Design review of a minibinder for a DUF2383 domain-containing protein from Roseobacteraceae

Target sequence: MTMTLTQTISSAYDVSSLLRVCIRSLEGGAADQVGDGGATAHTVKLASDMADDLITALERLEETANRGMRDNSHADGAAKLFGQWQNAHTGRDAVLKALGPKHLDDPEQLVPIDELIGRLGEQIASSAPQSDADAAAMLQWCVEDCAGECFDPDYPKAQLAVIAYLRKKGAEA

Starting binder sequence: SDVLKKQLEDLKEYVEGLLASGNVESEEKEIMYENIVKAIENILSESDASDVYLSRMVMKIKRNLGL

The two are predicted to dock like this:
């Protein structure tokens, strides 16, 4: 089952709420832990702040996606979708850093953002670029998505769409 | 981290099992699986890979495998 963007945002709110509960517990009840207690509370607070940033980014992406769905014309090109993809990754990186090394084994906290990132990539790969900026974004996506590893069949799909755009543009001279 | 590298090793074994089974649906998927194995080998050969990079690769590989 594919989570909707609204469900993804709801999950991000749940993560933030859980982290806030942890912060209150560590500051109010566990403050007498010698050594790492303050560092743990700081780390959990950083994770909570980063989850709040993720929620903000997801709400902006939901607004953009809802606008595109209501407008049956070409609402968002690949350049805008790639910007949303980059924003989602920025949020993902922040959540990952806040989780710390003990929580990297299949973290549920990343599931909603990972689904969004995947859907944005599929939309980018299936785009017909309408401008040089769209074409450049599709190629940049191919470079950034797997850091040069070449296993996703969506990469040649995007590249062929860019080639078709460039050939059509050249023929219009 | 050792956790993310372990996940990549497990994914490599999973994909190698799919290739060995002979039940790959298409030549396109077989090529993708072979390239995933090569990508994991390249990733695991890097001593300085960051947790951000490893986590992104786990996510991407899992999505391509439908996991």
């Amino acid at each position: 089952m594919t989570m909707t963007l609204t469900q993804t945002i709801s999950s991000a709110y749940d993560v933030s709420s859980l982290l806030r509960v942890c912060i209150r517990s560590l500051e109010g009840g566990a403050a007498d832990q010698v050594g790492d207690g303050g560092a743990t509370a700081h780390t959990v607070k950083l994770a909570s702040d980063m989850a709040d940033d993720l929620i903000t980014a997801l709400e902006r992406l939901e607004e953009t996606a809802n606008r595109g769905m209501r407008d049956n014309s070409h609402a968002d090109g690949a350049a805008k979708l790639f910007g949303q993809w980059q924003n989602a990754h920025t949020g993902r990186d922040a959540v990952l850093k806040a989780l710390g090394p003990k929580h990297l084994d299949d973290p549920e906290q990343l599931v909603p953002i990972d689904e969004l990132i995947g859907r944005l990539g599929e939309q980018i790969a299936s785009s017909a670029p309408q401008s040089d900026a769209d074409a450049a974004a599709m190629l940049q996506w191919c470079v950034e998505d797997c850091a040069g590893e070449c296993f996703d069949p969506d990469y040649p799909k995007a590249q062929l769409a860019v080639i078709a755009y460039l050939r059509k543009k050249g023929a219009e001279a | 981290s050792d956790v993310l590298k372990k996940q990549l090793e497990d994914l490599k074994e999973y994909v190698e099992g799919l290739l060995a089974s002979g039940n790959v649906e298409s030549e396109e998927k077989e090529i993708m699986y072979e390239n995933i194995v090569k990508a994991i080998e390249n990733i695991l050969s890097e001593s300085d890979a960051s947790d951000v990079y490893l986590s992104r690769m786990v996510m991407k590989i899992k999505r391509n495998l439908g996991l």

All structures here were modeled, and every effect on binding is a prediction drawn from them rather than a measurement.

Round 1. The predicted interaction between the target and the K60F/R63K variant suffered greatly relative to the starting binder, which remained the template (the best design so far). On the binder's third helix, K60 had lain against target F151 and formed salt bridges with target D145 and D152, while R63 paired with target E122. The variant could not be placed reliably. Lysine kept the charge at 63, so an uncharged ring among the aspartates was the likelier problem.

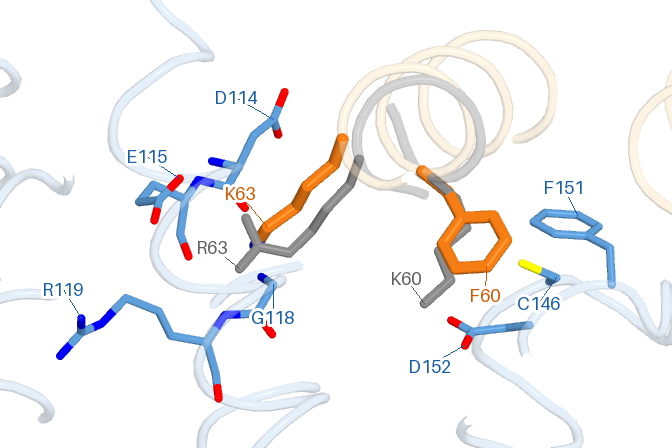
K60F and R63K laid onto the template's pose near target G118, F151 and D152, with old side chains gray, new ones orange and target residues blue. Here and below, any dashes link polar atoms that lie close in one sampled model; the text goes by what most predictions agree on, which may be fewer bonds.

Round 2. Applied to the template, K60L with I61L was predicted to be highly detrimental to binding. No dependable pose emerged. Leucine at 60 could offer a nonpolar surface to target F151 but no charge for the aspartates, and the mutation at 61 reshaped another side chain touching that ring.

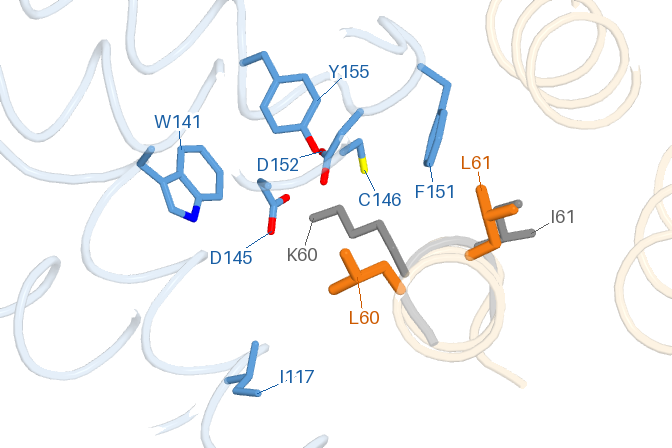
K60L and I61L laid onto the template's pose near target D145, F151 and D152.

Round 3. I36V and M57V on the binder: predicted binding plainly down against the template. I36, on the second helix, and M57, on the third, had both rested on target F151. V36 made no lasting contact, and V57 touched target C146 instead. Binder A39 and K60 also left the ring, although M32 and N64 picked up contacts with that residue. The shorter side chains probably enclosed F151 less well.

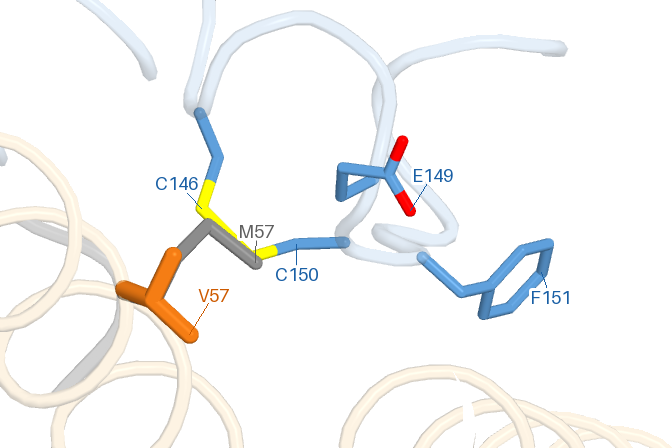
M57V beside target C146, E149 and F151.

Round 4. With L4F, V52R and M57F, the binder was expected to hold the target far less avidly. The original residues had touched target L104, D93 and L96, and F151, respectively. All the replacements were larger, so crowding was plausible, but the pose was too uncertain to locate it.

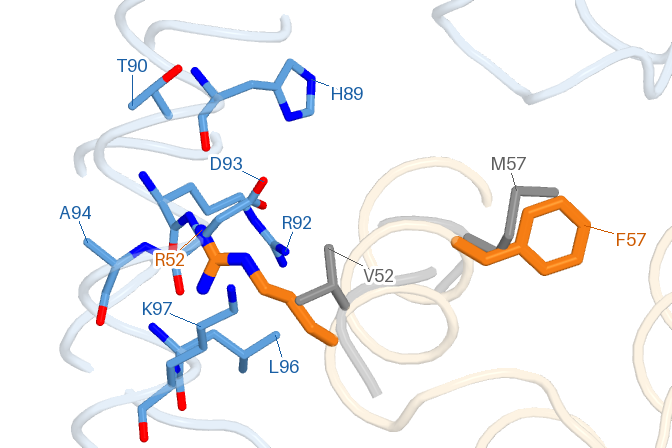
V52R and M57F laid onto the template's pose, with target R92, D93 and L96.

Round 5. The modeled interaction between the target and the S55N/R56H variant weakened sharply. Like serine, N55 hydrogen-bonded to target R92 and touched L96, but the backbone bond to R92 disappeared and a bond to the target's L104 backbone formed. H56 stayed against target H89 and reached the D145 backbone, yet lacked arginine's hydrogen bond to H89 and salt bridge to D93. Binder V3 and Q7 also lost contact with L104. The new bonds apparently did not compensate.

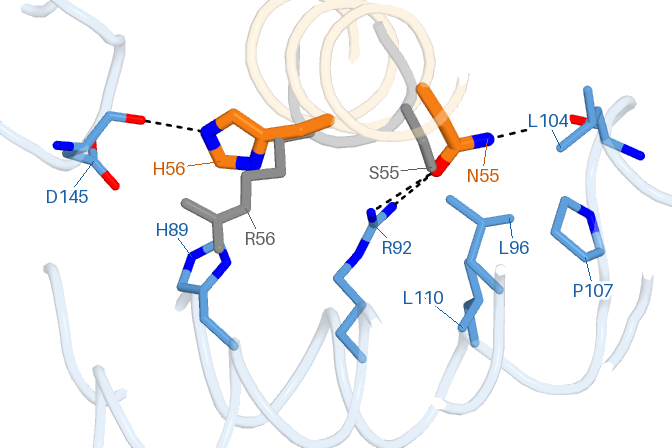
S55N and R56H among target H89, R92, L104 and D145.

Round 6. Introducing A39H and M59Y was predicted to be very harmful to binding. H39 kept alanine's contact with target E149 but not with F151. Y59 hydrogen-bonded to the target's D114 backbone while giving up methionine's packing against R92. Binder N35 and I61 left F151, and Y53 left target A147, suggesting that the added bulk disturbed the fit around this loop.

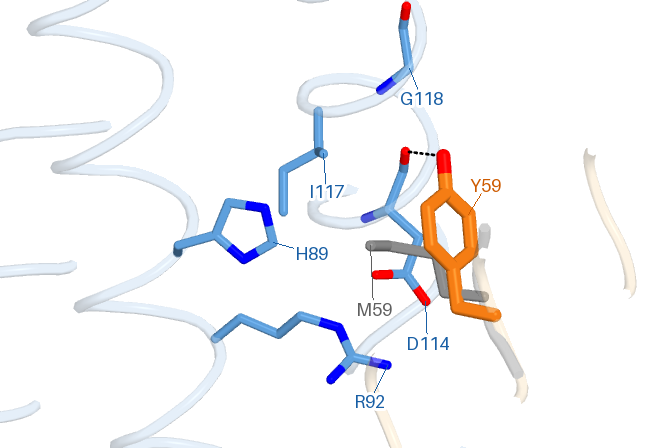
M59Y beside target R92, D114 and I117.

Round 7. K60H and N64S on the binder: computed binding far below the template's. K60 and N64, one helical turn apart, had both lain against target F151 and D152. The variant's placement was unreliable. Histidine is shorter than lysine and mostly uncharged at neutral pH, making it a poor substitute near aspartates, and serine offered less surface than asparagine.

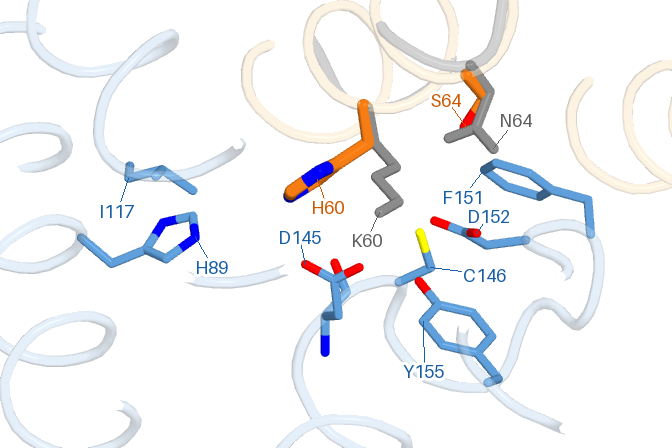
K60H and N64S laid onto the template's pose near target D145, F151 and D152.

Round 8. Carrying S55F and R63E, the binder was predicted to grip the target much less tightly, and it found no convincing pose. Phenylalanine could not supply serine's side-chain hydrogen bond to target R92 and needed far more room. Glutamate at 63 would face target E122 with a like charge. Either could have caused the loss.

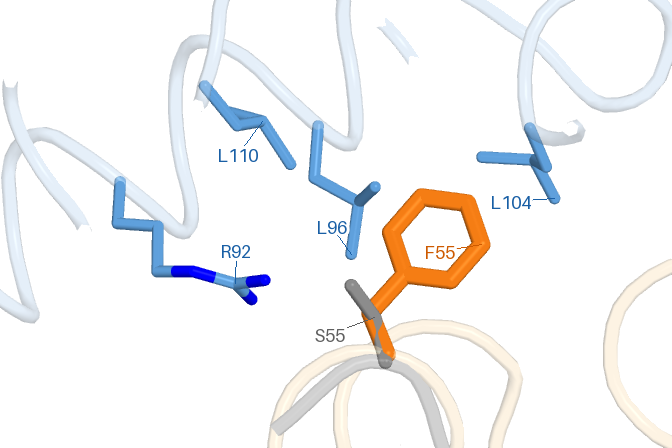
S55F laid onto the template's pose near target R92, L96 and L104.

Round 9. The predicted interaction between the target and the M32Y/K60Q variant deteriorated badly. Y32 touched target F151 instead of P153, while binder I36 and A39 lost their contacts with F151. Q60 hydrogen-bonded to the target's D145 backbone but could form no salt bridges. Polarity alone seemed insufficient at 60, though the disturbance around F151 may also have mattered.

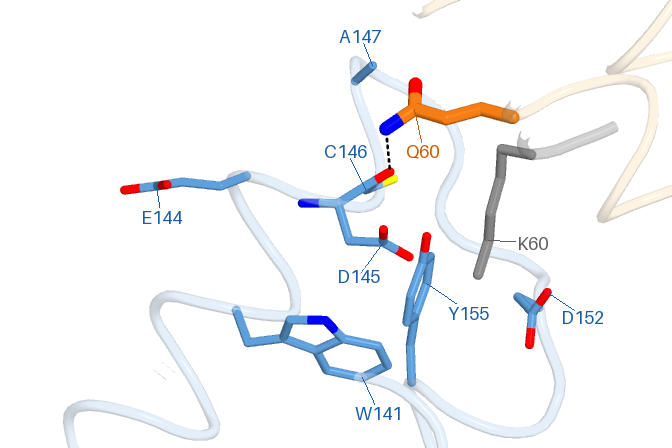
K60Q beside target D145, C146 and D152.

Round 10. Together, A39V and K60Y were predicted to be strongly detrimental to binding. The model did not settle on a trustworthy complex. Valine added branching where alanine had sat against target E149 and F151, and tyrosine again removed the positive charge between target D145 and D152.

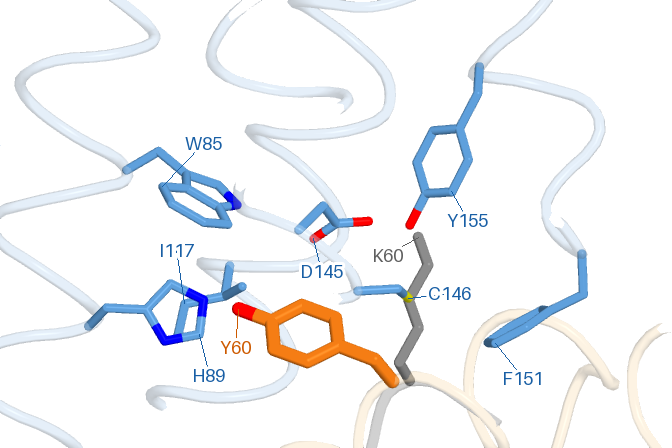
K60Y laid onto the template's pose near target D145, F151 and Y155.

Round 11. I36N and K60R on the binder: predicted binding clearly down. R60 preserved the salt bridges to target D145 and D152 and added a hydrogen bond to Y155, but no longer lay against F151. N36 also left that ring and only grazed target C150. Elsewhere, binder R56 lost its hydrogen bond to target H89, and binder E46 came near the like-charged target E149. The drop was smaller than with the other replacements of K60, consistent with charge mattering there.

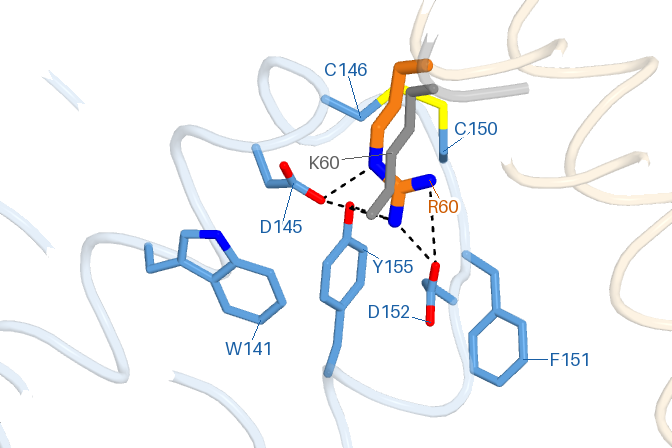
K60R beside target D145, D152 and Y155.

Round 12. With I36A, A39F and R56M, the binder was expected to bind far less avidly. No reliable pose was obtained. The first two mutations reversed the arrangement of large and small side chains against target F151, and methionine could not reproduce arginine's salt bridge to target D93.

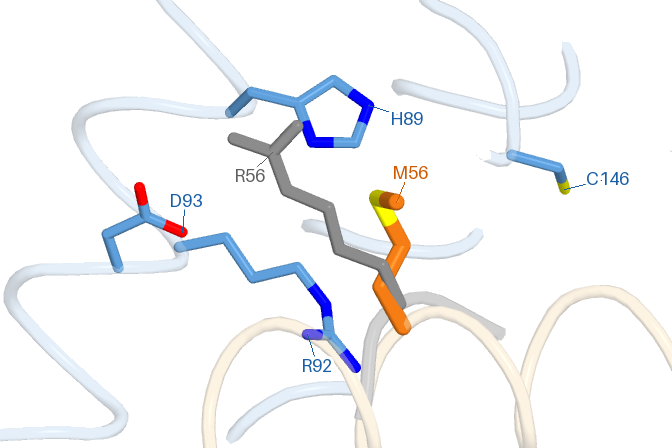
R56M beside target H89, R92 and D93.

Round 13. The modeled interaction between the target and the Q7K/V52D variant plainly benefited, and this design became the template. On the first helix, Q7 had hydrogen-bonded to target D105 and the L104 backbone, whereas K7 formed a salt bridge with D106. D52 kept valine's contact with target L96 but put a negative charge near D93, and binder V3 lost contact with L104. A lysine facing the acidic loop was the more plausible source of the gain, although it was never tested alone.

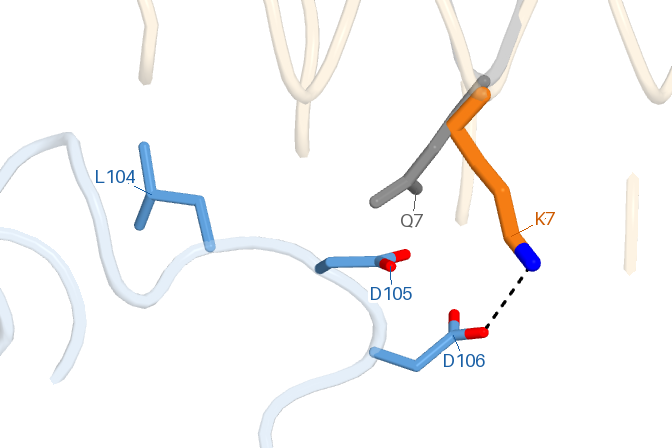
Q7K beside target L104, D105 and D106.

Round 14. Applied to the new template, L4E, D51S and M57A were predicted to be severely detrimental to binding. The variant had no credible placement. L4 and D51 had both rested on target L104, while M57 in this template touched target E149. Glutamate at 4 traded a nonpolar contact for a charge near an acidic loop, and the other mutations removed packing surface.

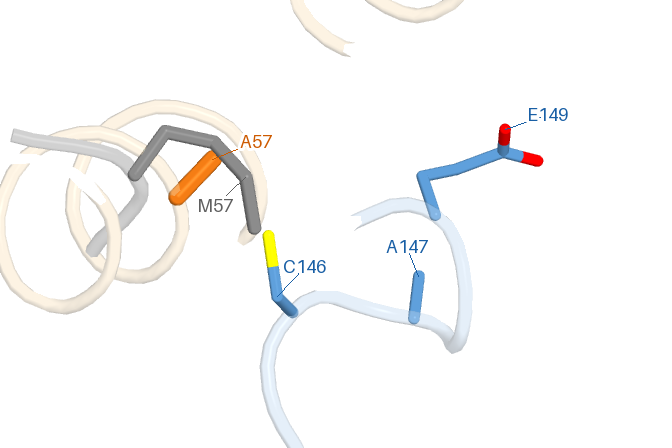
M57A beside target C146, A147 and E149.

Round 15. I36A, D52H and R63D on the binder: expected binding far down against the template. Alanine cut back the side chain touching target F151. Aspartate replaced an arginine that bonded to the target's G118 backbone and paired with E122, probably introducing repulsion. Histidine removed the like charge near target D93, but with the pose unresolved, its contribution was unknown.

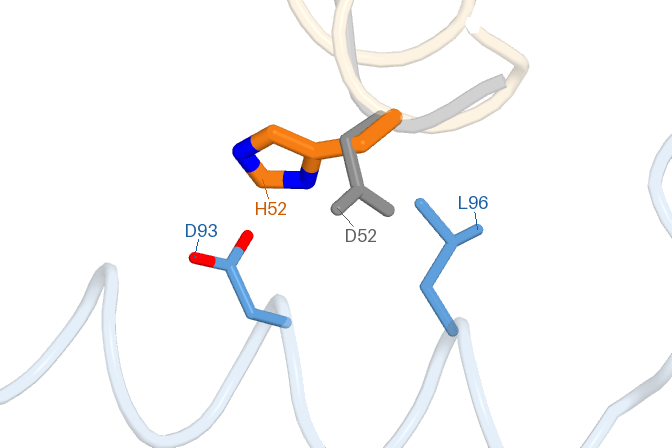
D52H laid onto the template's pose near target D93 and L96.

Round 16. Given M32W, N35M and R63S, the binder was predicted to hold the target much more loosely. M32 had touched target P153 and N35 target F151, and larger nonpolar replacements may have crowded this loop. Serine was probably too short to cover target G118 and E122 as arginine had. No dependable structure was available to check either idea.

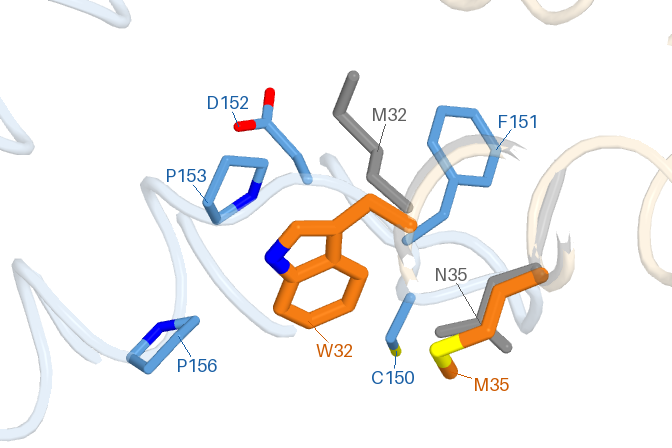
M32W and N35M laid onto the template's pose near target F151 and P153.

Round 17. The computed interaction between the target and the E28L/A39K/N64K variant suffered heavily, leaving the pose uncertain. E28 had only brushed target P153, whereas A39 sat against target E149 and F151, and N64 hydrogen-bonded to target D152. Lysines near those acids might have seemed complementary, but perhaps were too long for these positions.

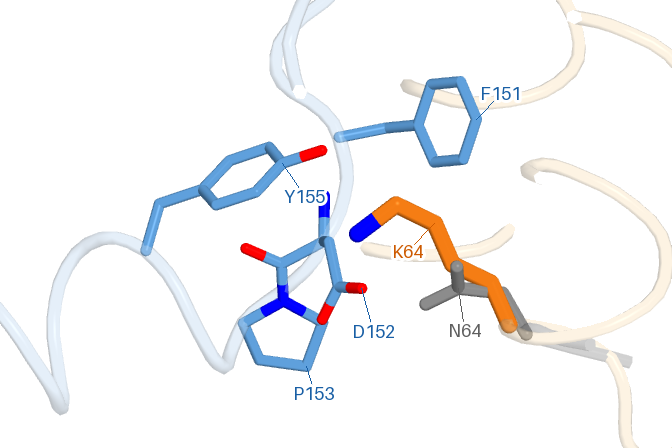
N64K laid onto the template's pose near target F151, D152 and P153.

Round 18. The combination of L4W and N64Y was predicted to be very damaging to binding. Large rings replaced the leucine against target L104 and the compact amide against target F151 and D152. The complex could not be modeled with confidence, so poor fit at either end of the interface remained only a possible explanation.

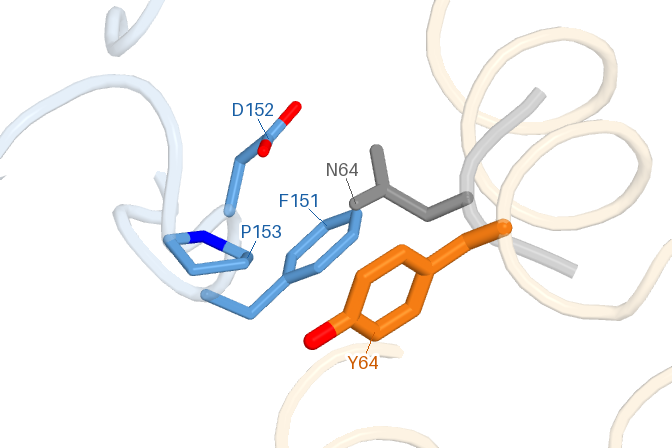
N64Y beside target F151, D152 and P153.

Round 19. D52I, M57R and R63Y on the binder: predicted binding plainly up, and all three were carried forward. I52 touched target D93 without aspartate's repulsion, though it left L96. R57 exchanged methionine's contact with target E149 for packing on A147 and a hydrogen bond to the D145 backbone. Y63 retained arginine's packing on target G118 and E122 and its bond to the G118 backbone, with a hydrogen bond to E122 replacing the salt bridge. Glycine's lack of a side chain probably left room for the ring. Binder K60 also traded a backbone hydrogen bond for a salt bridge at D145, and binder N42 reached E149. No single mutation could be credited.

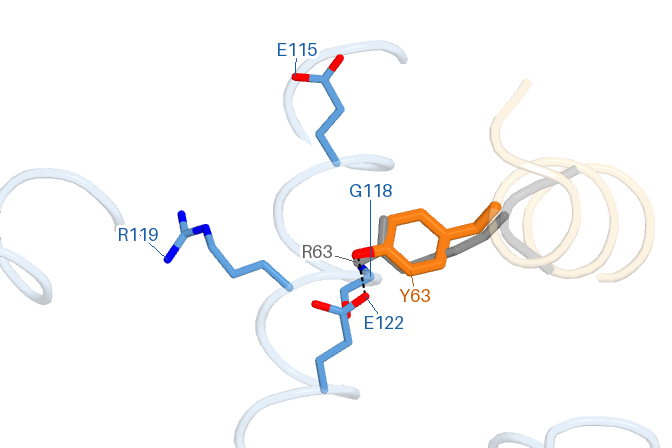
R63Y beside target G118, R119 and E122.

The best design overall came from round 19. It carried Q7K, V52I, M57R and R63Y relative to the start, had a confidently modeled interface, and was predicted to bind far better than the starting binder.

Final binder sequence: SDVLKKKLEDLKEYVEGLLASGNVESEEKEIMYENIVKAIENILSESDASDIYLSRRVMKIKYNLGL

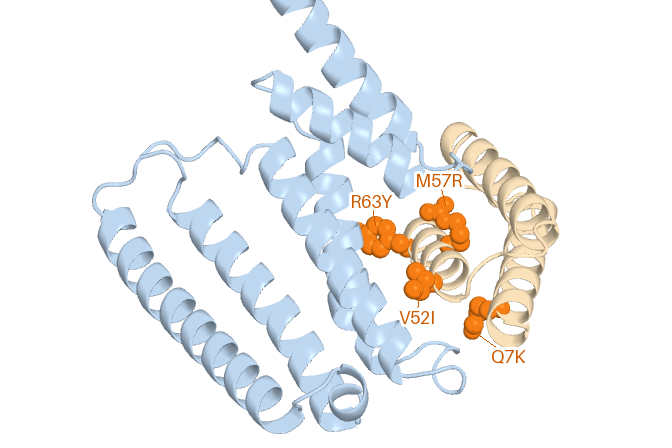
The whole final complex, with the target pale blue, the binder pale orange and side chains that differ from the start as orange spheres.

Because mutations always came in groups, the preferences at individual positions remained inferences. The predictions favored a positive side chain at binder position 60, between target D145 and D152, with lysine also packing against F151. Binder N35, I36, A39, I61 and N64 surrounded that ring. Every variant that shrank or replaced I36, enlarged A39 or altered N64 fared worse, which argued for keeping a sizeable hydrophobic residue at 36, alanine at 39 and a compact amide at 64.

Along the third helix, the models favored a small hydrogen-bonding residue at 55 for target R92, arginine at 56 for H89 and D93, and flexible methionine at 59. The best combination also had isoleucine at 52, arginine at 57 reaching the target backbone, and tyrosine at 63. Position 63 appeared to need coverage of target G118 and a hydrogen-bonding partner for E122 more than a positive charge. At the target's L104 loop, the predictions favored binder L4 against the leucine, with K7 and the unchanged K62 facing the aspartates.

The changes to avoid, on these predictions, were neutral residues at 60, acidic or very short ones at 63, and extra bulk at 4, 32, 39, 55 or 64. New hydrogen bonds seemed a poor trade when they came with lost salt bridges or looser packing around target F151.